Designing an antibody Fv against a Microviridae nonstructural protein

The target was a nonstructural protein from Microviridae sp., or possibly one domain of it: MEKINVYTVQDLKAQQWLEPMCMTEFQVDEWLFSAVNDLKTDWNKYSSDFVLFEMGSFDPISGELLLTTKKALRSLSSYKKQEA

The starting Fv, with heavy (H:) and light (L:) chains each numbered sequentially, was: VH: QVQLQQSDAELVKPGASVKISCKASGYTLYFPGMHWAKQKPEQGLEWIGYINASEGIIKYNEKFKGKATLTADKSSSTAYMQLNSLTSEDSAVYFCKRAGDFHWGQGTTLTVSS VL: DIQMTQSPASLSVSVGETVTITCRASENIKKELAWYQQKQGKSPQLLVYAANNLMDGVPSRFSGSGSGTQYSLKINSLQSEDFGSYYCQHESDTTLTFGGGTRLEIK

In silico complex, binder last:
Amino acid sequence: MEKINVYTVQDLKAQQWLEPMCMTEFQVDEWLFSAVNDLKTDWNKYSSDFVLFEMGSFDPISGELLLTTKKALRSLSSYKKQEA
Amino acid sequence: QVQLQQSDAELVKPGASVKISCKASGYTLYFPGMHWAKQKPEQGLEWIGYINASEGIIKYNEKFKGKATLTADKSSSTAYMQLNSLTSEDSAVYFCKRAGDFHWGQGTTLTVSS
Amino acid sequence: DIQMTQSPASLSVSVGETVTITCRASENIKKELAWYQQKQGKSPQLLVYAANNLMDGVPSRFSGSGSGTQYSLKINSLQSEDFGSYYCQHESDTTLTFGGGTRLEIK
């Protein structure tokens, strides 16, 4: 069973946080590769203004939610495809 | 927790080559860019280069062209750095870092000794 | 290529003092600058991201500031665990640039 983490995204300009999400590491990477490369989104346009955070874990067997010190993982620009 | 796991410390002879690995967790079909840096004992950090296998982009610091060769294996989510024609000047800790990430691999110590 | 000039290269101070470390970029880097602390034998550890955002768990005596080409890390009321090396870092799309580092030593 894959570990489920609690993630959020910081908007550096607005100094606001996205509602937290419980996802595996695979799920969050898949989501953000898709979202950041969607030309219709602010995340595509301003990807460097957003930061992915890990803030805990969730055990789907026990239902236990553990929050931890928030850890900045990477800029959302890390998901943006490079132009050749 | 997103982690980079680098290969173990290496002790090698001058003139040899070495291949250092950096494995990332959580990758899928897209292999993100990876940076490499060098730090000699009690010295600063130097950028070696960048590889993004999914985009077909490789960029080197001019100082390391011919010394370092960067490759990646998407299926194992692993980046590699080969260092050639080793001398004592290559003795250092080598770090990898996913592009855009704030956190580094644990480092791989290379000792080049006769 | 962007150049980062970090000063001072070393600093000898006593516990309780306040220090400021600076980084100057050769061009506007739009607050895309991180500060790292490095203890002997360890990888760099993030203190501040995006110029002025303090990582959770980092003591509030640390603060980052700056914009454009001028950036600073300030440490108020130094503690014994704060001695070590400090680096600024800028990342563009395909390159990393480091400041030369600051060794902070006990007086």

All structures and outcomes described here were computed predictions, and none was measured in an experiment.

1. The candidate H:G26L/L:E32L/L:N53R ranked worse than the starting design, which remained the template, meaning the best design so far. The original residues had only grazed the target, whose residues are written without a prefix: H:Gly26 in CDR-H1 lay near Glu25, L:Glu32 in CDR-L1 near Ser48, and L:Asn53 in CDR-L2 near Gln10, Leu12 and Gln15. The candidate had no reliable pose, and no single mutation could be blamed.

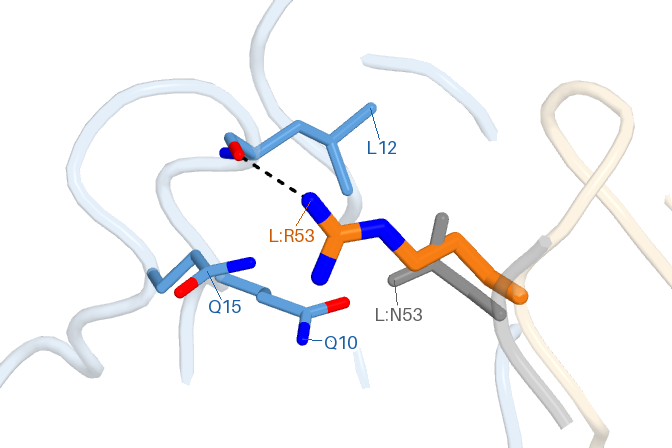
L:N53R beside target Gln10, Leu12 and Gln15, with the old side chain in gray, the new one in orange and target residues in blue. These views use one predicted model apiece and draw its polar contacts as dashes; some don't hold up in repeat predictions, and the text doesn't count them.

2. With H:F102E, predicted affinity decreased sharply. H:Phe102 in CDR-H3 had rested against Val51, Ala72, Leu73 and Arg74 on the target's strands, its backbone hydrogen-bonded to that of Leu73. The candidate could not be placed with confidence, but burying a carboxylate where an aromatic ring had lain was probably costly.

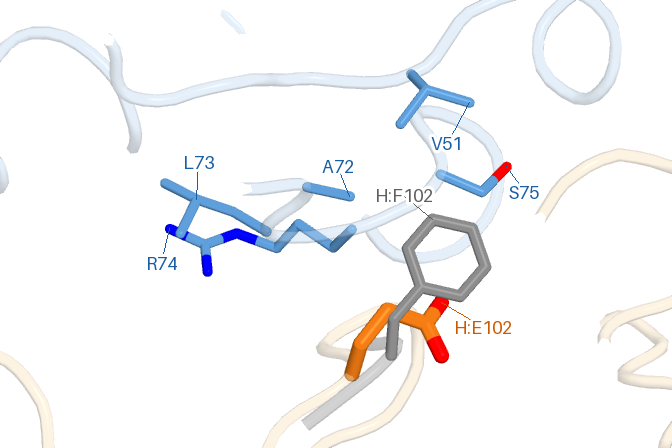
H:F102E with target Val51, Ala72, Leu73, Arg74 and Ser75.

3. L:N53R alone came out far behind in the prediction. No dependable pose emerged, though a long, charged arginine may have fitted poorly where asparagine had just reached Gln10, Leu12 and Gln15. The contacts did not explain why the first candidate, which shared this mutation, suffered less.

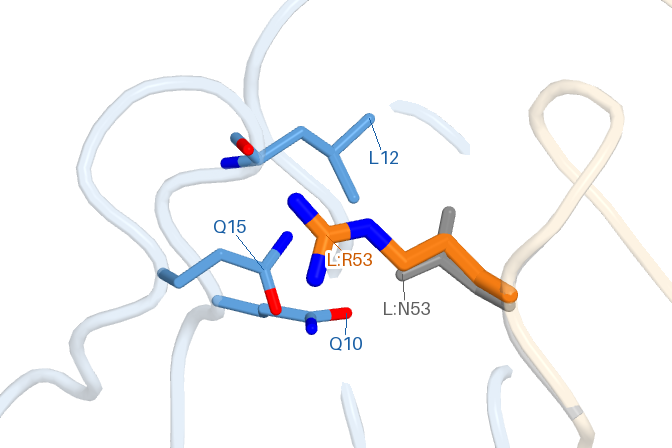
L:N53R laid onto the template's pose, near target Gln10, Leu12 and Gln15.

4. H:Y27E/H:E55S/H:F102A was predicted to bind far worse. In the template, H:Tyr27 in CDR-H1 had brushed Phe26 and Asp29, H:Glu55 in CDR-H2 had leaned on Lys81 and Gln82, and H:Phe102 had covered the strands. The new binding geometry was uncertain. Losing the H:Phe102 ring was a plausible cause, given candidate 2, but its effect could not be separated from the other mutations.

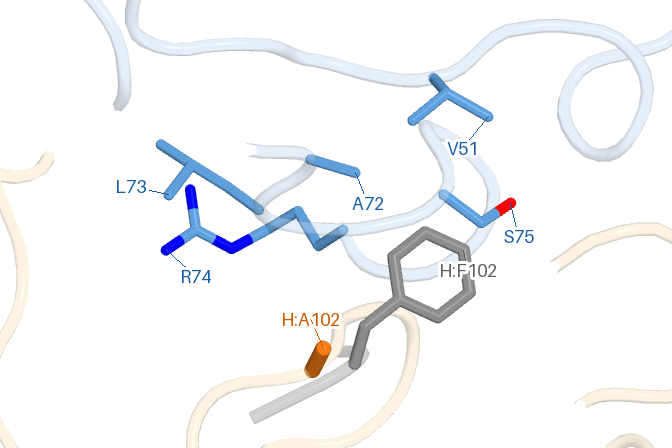
H:F102A with target Val51, Ala72, Leu73, Arg74 and Ser75.

5. H:Y50S ranked about level with the template and was not kept. The CDR-H2 tyrosine had made only glancing contact with Gln82, and serine made no lasting contact at all. H:Asn52 and the backbone of L:Asp93 gained hydrogen bonds to Gln82, perhaps offsetting a small loss.

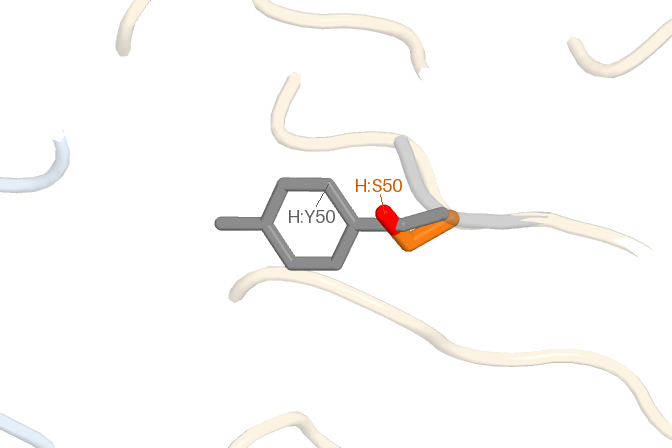
H:Y50S, with the old binder laid onto the new pose.

6. H:D101T was expected to hurt binding greatly. H:Asp101 in CDR-H3 had lain against Arg74 and formed a salt bridge with it, whereas the threonine candidate had no trustworthy pose. A neutral side chain cannot supply that charge pairing, which suggested that an acid mattered here.

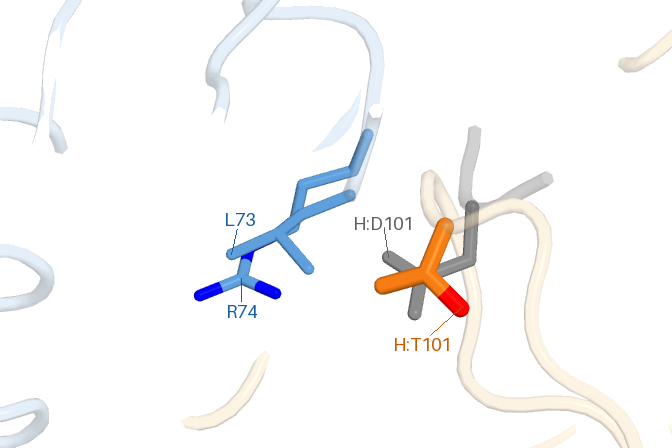
H:D101T beside target Leu73 and Arg74.

7. H:A99I ranked better and became the template. Alanine at this CDR-H3 position had just reached Ser78, and isoleucine lightly touched both Ser78 and Gln82. The clearer changes lay in CDR-H2, where H:Tyr50 settled against Gln82 and both it and H:Asn52 gained hydrogen bonds to that residue. The added bulk may therefore have acted indirectly, by adjusting how the neighboring loop met the target.

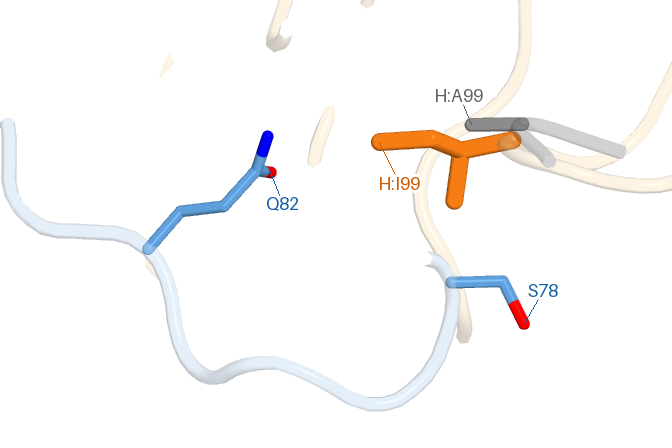
H:A99I with target Ser78 and Gln82.

8. H:E55Q left predicted affinity about unchanged, and the template stayed. Like glutamate, glutamine lay along Lys81 and Gln82, and it added a hydrogen bond to the Gln82 backbone. The negative charge thus seemed dispensable, despite the nearby target lysine.

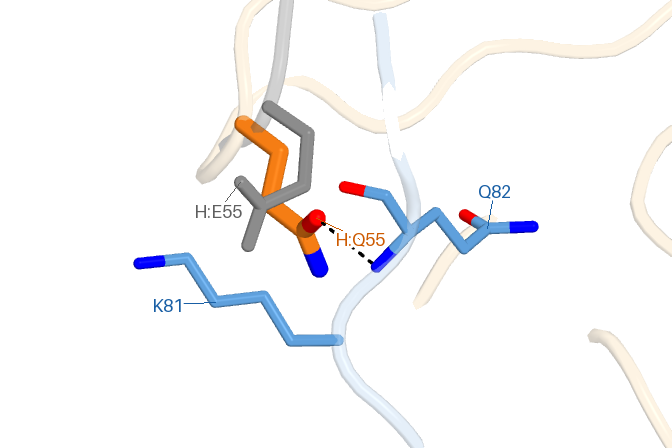
H:E55Q beside target Lys81 and Gln82.

9. H:G26Y came out far ahead in the prediction and was carried forward. Glycine had scarcely reached Glu25, while tyrosine lay against the helical residues Glu25 and Phe26 and hydrogen-bonded to Asp29. A ring tipped with a hydroxyl probably suited this mixed aromatic and acidic surface. That gain apparently outweighed the loss of the backbone hydrogen bond between H:Gly100 and Ser75, and of the packing between H:Asp101 and Arg74.

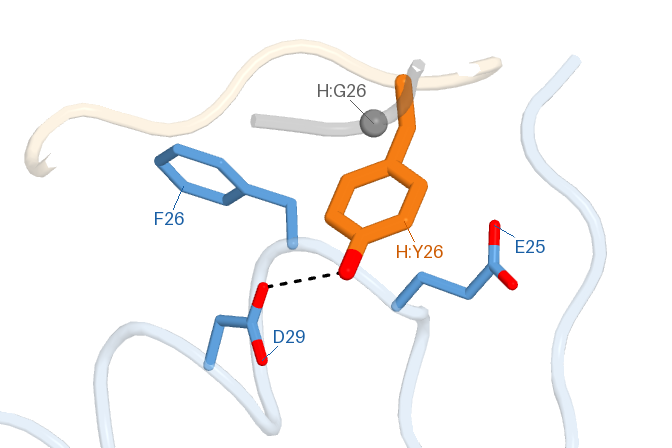
H:G26Y with target Glu25, Phe26 and Asp29.

10. L:Y49V ranked far worse than the new template. Although a framework residue, L:Tyr49 had spanned Gln10, Val51, Phe53 and Ala72 and hydrogen-bonded to Gln10. Valine, presumably too short, kept no stable contact. L:Met55 also lost its hold on Lys71 and Ala72, as did H:Glu55 on Lys81. The CDR-H3 contacts lost in candidate 9 returned but evidently did not compensate.

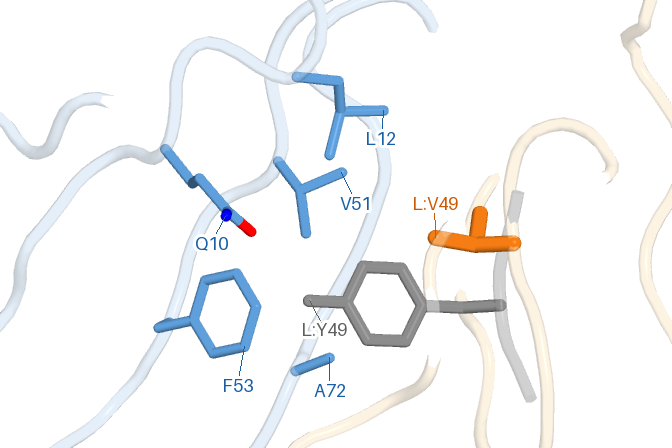
L:Y49V with target Gln10, Leu12, Val51, Phe53 and Ala72.

11. Predicted affinity decreased with H:Y30S. Both tyrosine and serine at this CDR-H1 position contacted Phe33, and the candidate even gained hydrogen bonds from H:Ser25 to Glu25 and from the H:Leu29 backbone to Glu30. These contacts did not account for the decline, although a ring may have covered Phe33 better than a small polar group.

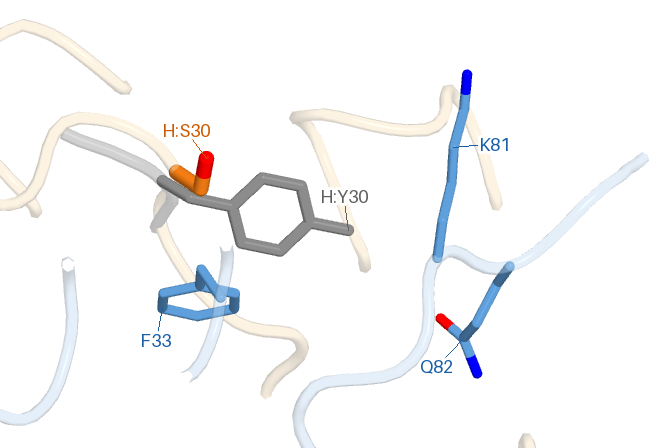
H:Y30S with target Phe33, Lys81 and Gln82.

12. H:E55H was predicted to bind worse. Histidine retained glutamate's contacts with Lys81 and Gln82 and added a hydrogen bond to the Gln82 backbone. Glutamine had done the same without penalty, so the contacts left this result unexplained.

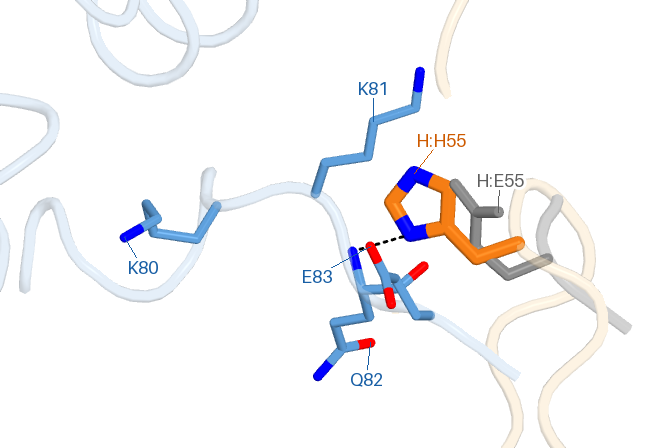
H:E55H beside target Lys80, Lys81, Gln82 and Glu83.

13. H:N52P fell far behind in the prediction. The asparagine's hydrogen bond to Gln82 disappeared, and proline made no persistent contact. Packing was also lost between H:Tyr50 and Gln82, H:Glu55 and Lys81, and H:Leu29 and Glu30, though H:Asp101 regained it with Arg74. Proline restricts the backbone and cannot donate a hydrogen bond, so it may have distorted CDR-H2 as well.

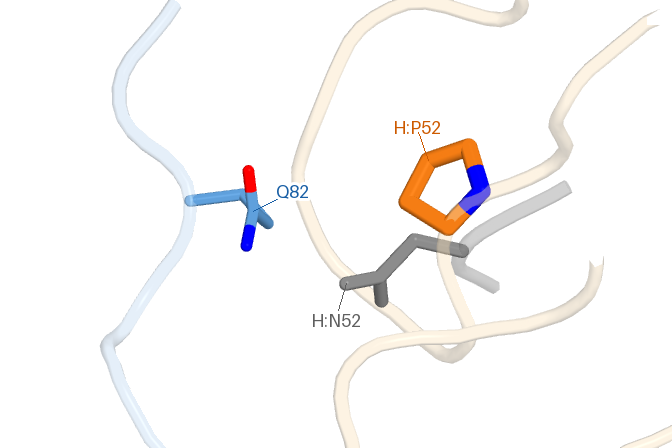
H:N52P near target Gln82.

14. H:Y26F/H:P32Y/L:Y49L ranked far worse. H:Phe26 still met the target's Phe26 but lost the Glu25 contact and the hydrogen bond to Asp29. In CDR-H1, H:Tyr32 reached Phe33 and Tyr79, where proline had made no regular contact, while H:Leu29 and H:Tyr30 lost their packing and H:Ser25 and H:Tyr27 gained hydrogen bonds. L:Leu49 only skimmed Leu12 and Val51, giving up the tyrosine's broad contact and its bond to Gln10. That echoed candidate 10, but the damage could not be assigned to one mutation.

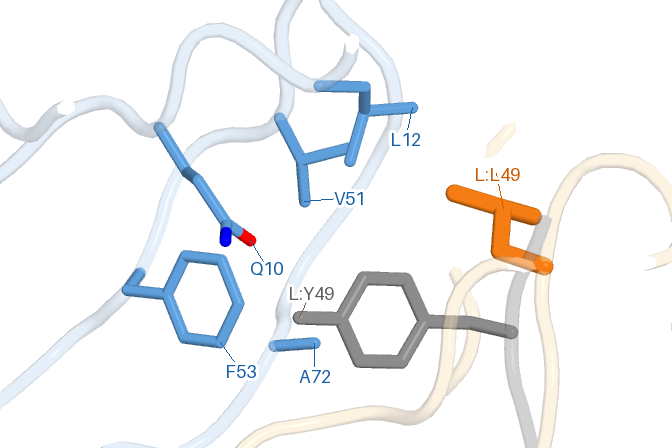
L:Y49L with target Gln10, Leu12, Val51, Phe53 and Ala72.

15. With H:G100K/H:D101E/H:H103R, predicted affinity increased, and this CDR-H3 candidate became the template. Where glycine had loosely bordered the target, H:Lys100 restored the backbone hydrogen bond with Ser75, hydrogen-bonded to Ser77 and rested on Ser78. H:Glu101 kept the salt bridge to Arg74 and added packing against it. H:Arg103 traded histidine's contact with Lys71 and bond to the Ala72 backbone for contact with Leu73, bringing its positive charge close to Arg74. The gains seemingly outweighed any repulsion, but credit belonged to the set as a whole.

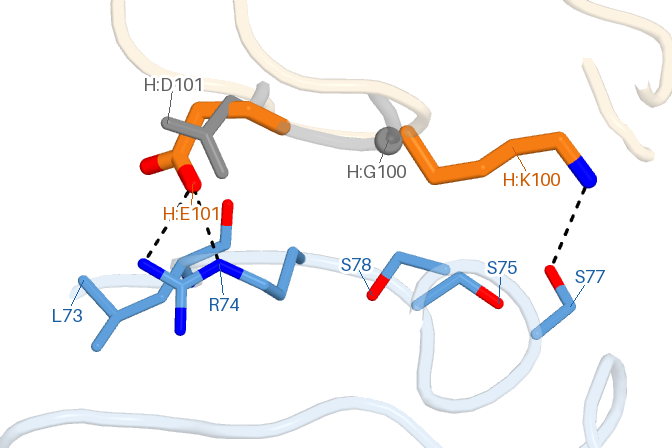
H:G100K/H:D101E with target Leu73, Arg74, Ser75, Ser77 and Ser78.

16. H:K100T was expected to hurt binding and was not kept. Threonine preserved the hydrogen bonds with Ser75 and Ser77 and added others to the backbones of Ser75 and Ser78, while H:Arg98 and H:Ile99 also gained bonds to Ser78. Lysine's packing against Ser78 was lost, which may have mattered more, but the contacts gave no clear explanation.

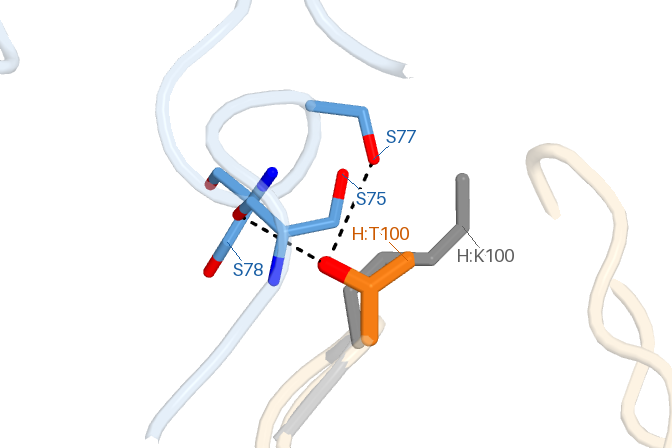
H:K100T beside target Ser75, Ser77 and Ser78.

The best design overall was candidate 15, which carried H:G26Y/H:A99I/H:G100K/H:D101E/H:H103R. It ranked far better than the start and had a confidently predicted interface. Its sequence was: VH: QVQLQQSDAELVKPGASVKISCKASYYTLYFPGMHWAKQKPEQGLEWIGYINASEGIIKYNEKFKGKATLTADKSSSTAYMQLNSLTSEDSAVYFCKRIKEFRWGQGTTLTVSS VL: DIQMTQSPASLSVSVGETVTITCRASENIKKELAWYQQKQGKSPQLLVYAANNLMDGVPSRFSGSGSGTQYSLKINSLQSEDFGSYYCQHESDTTLTFGGGTRLEIK

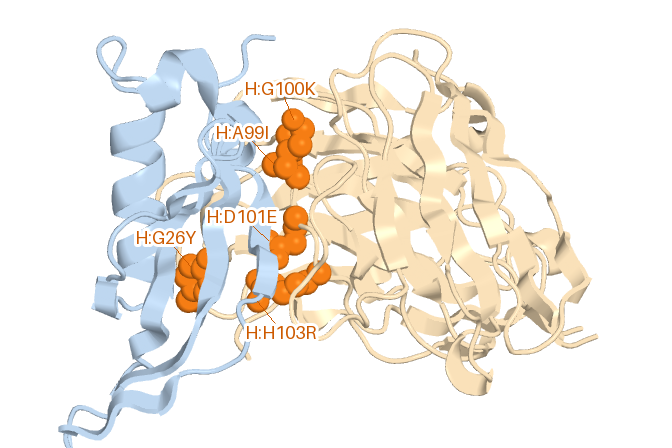
The whole final complex, with the target in pale blue, the binder in pale orange and side chains that differ from the start as orange spheres.

Against the target's strands, the predictions favored aromatic side chains: H:Phe102 over Ala72, Leu73 and Arg74, and L:Tyr49 across Gln10, Val51, Phe53 and Ala72. Beside them, Arg74 called for an acid, aspartate or glutamate, at H:101. On the helical surface they favored H:Tyr26, with its ring against Phe26 and a hydrogen bond to Asp29, and H:Tyr30 against Phe33. H:Arg98 formed a salt bridge with Asp29 but was never varied.

Toward the target's C-terminus, the predictions preferred isoleucine over alanine at H:99, lysine over threonine at H:100, and a hydrogen-bonding asparagine at H:52 facing Gln82, while H:55 accepted glutamate or glutamine. They disfavored replacing the rings at H:30, H:102 and L:49 with small or charged groups, removing the acid at H:101, and introducing proline at H:52, histidine at H:55 or arginine at L:53. Extra hydrogen bonds alone were a poor guide to better predicted binding.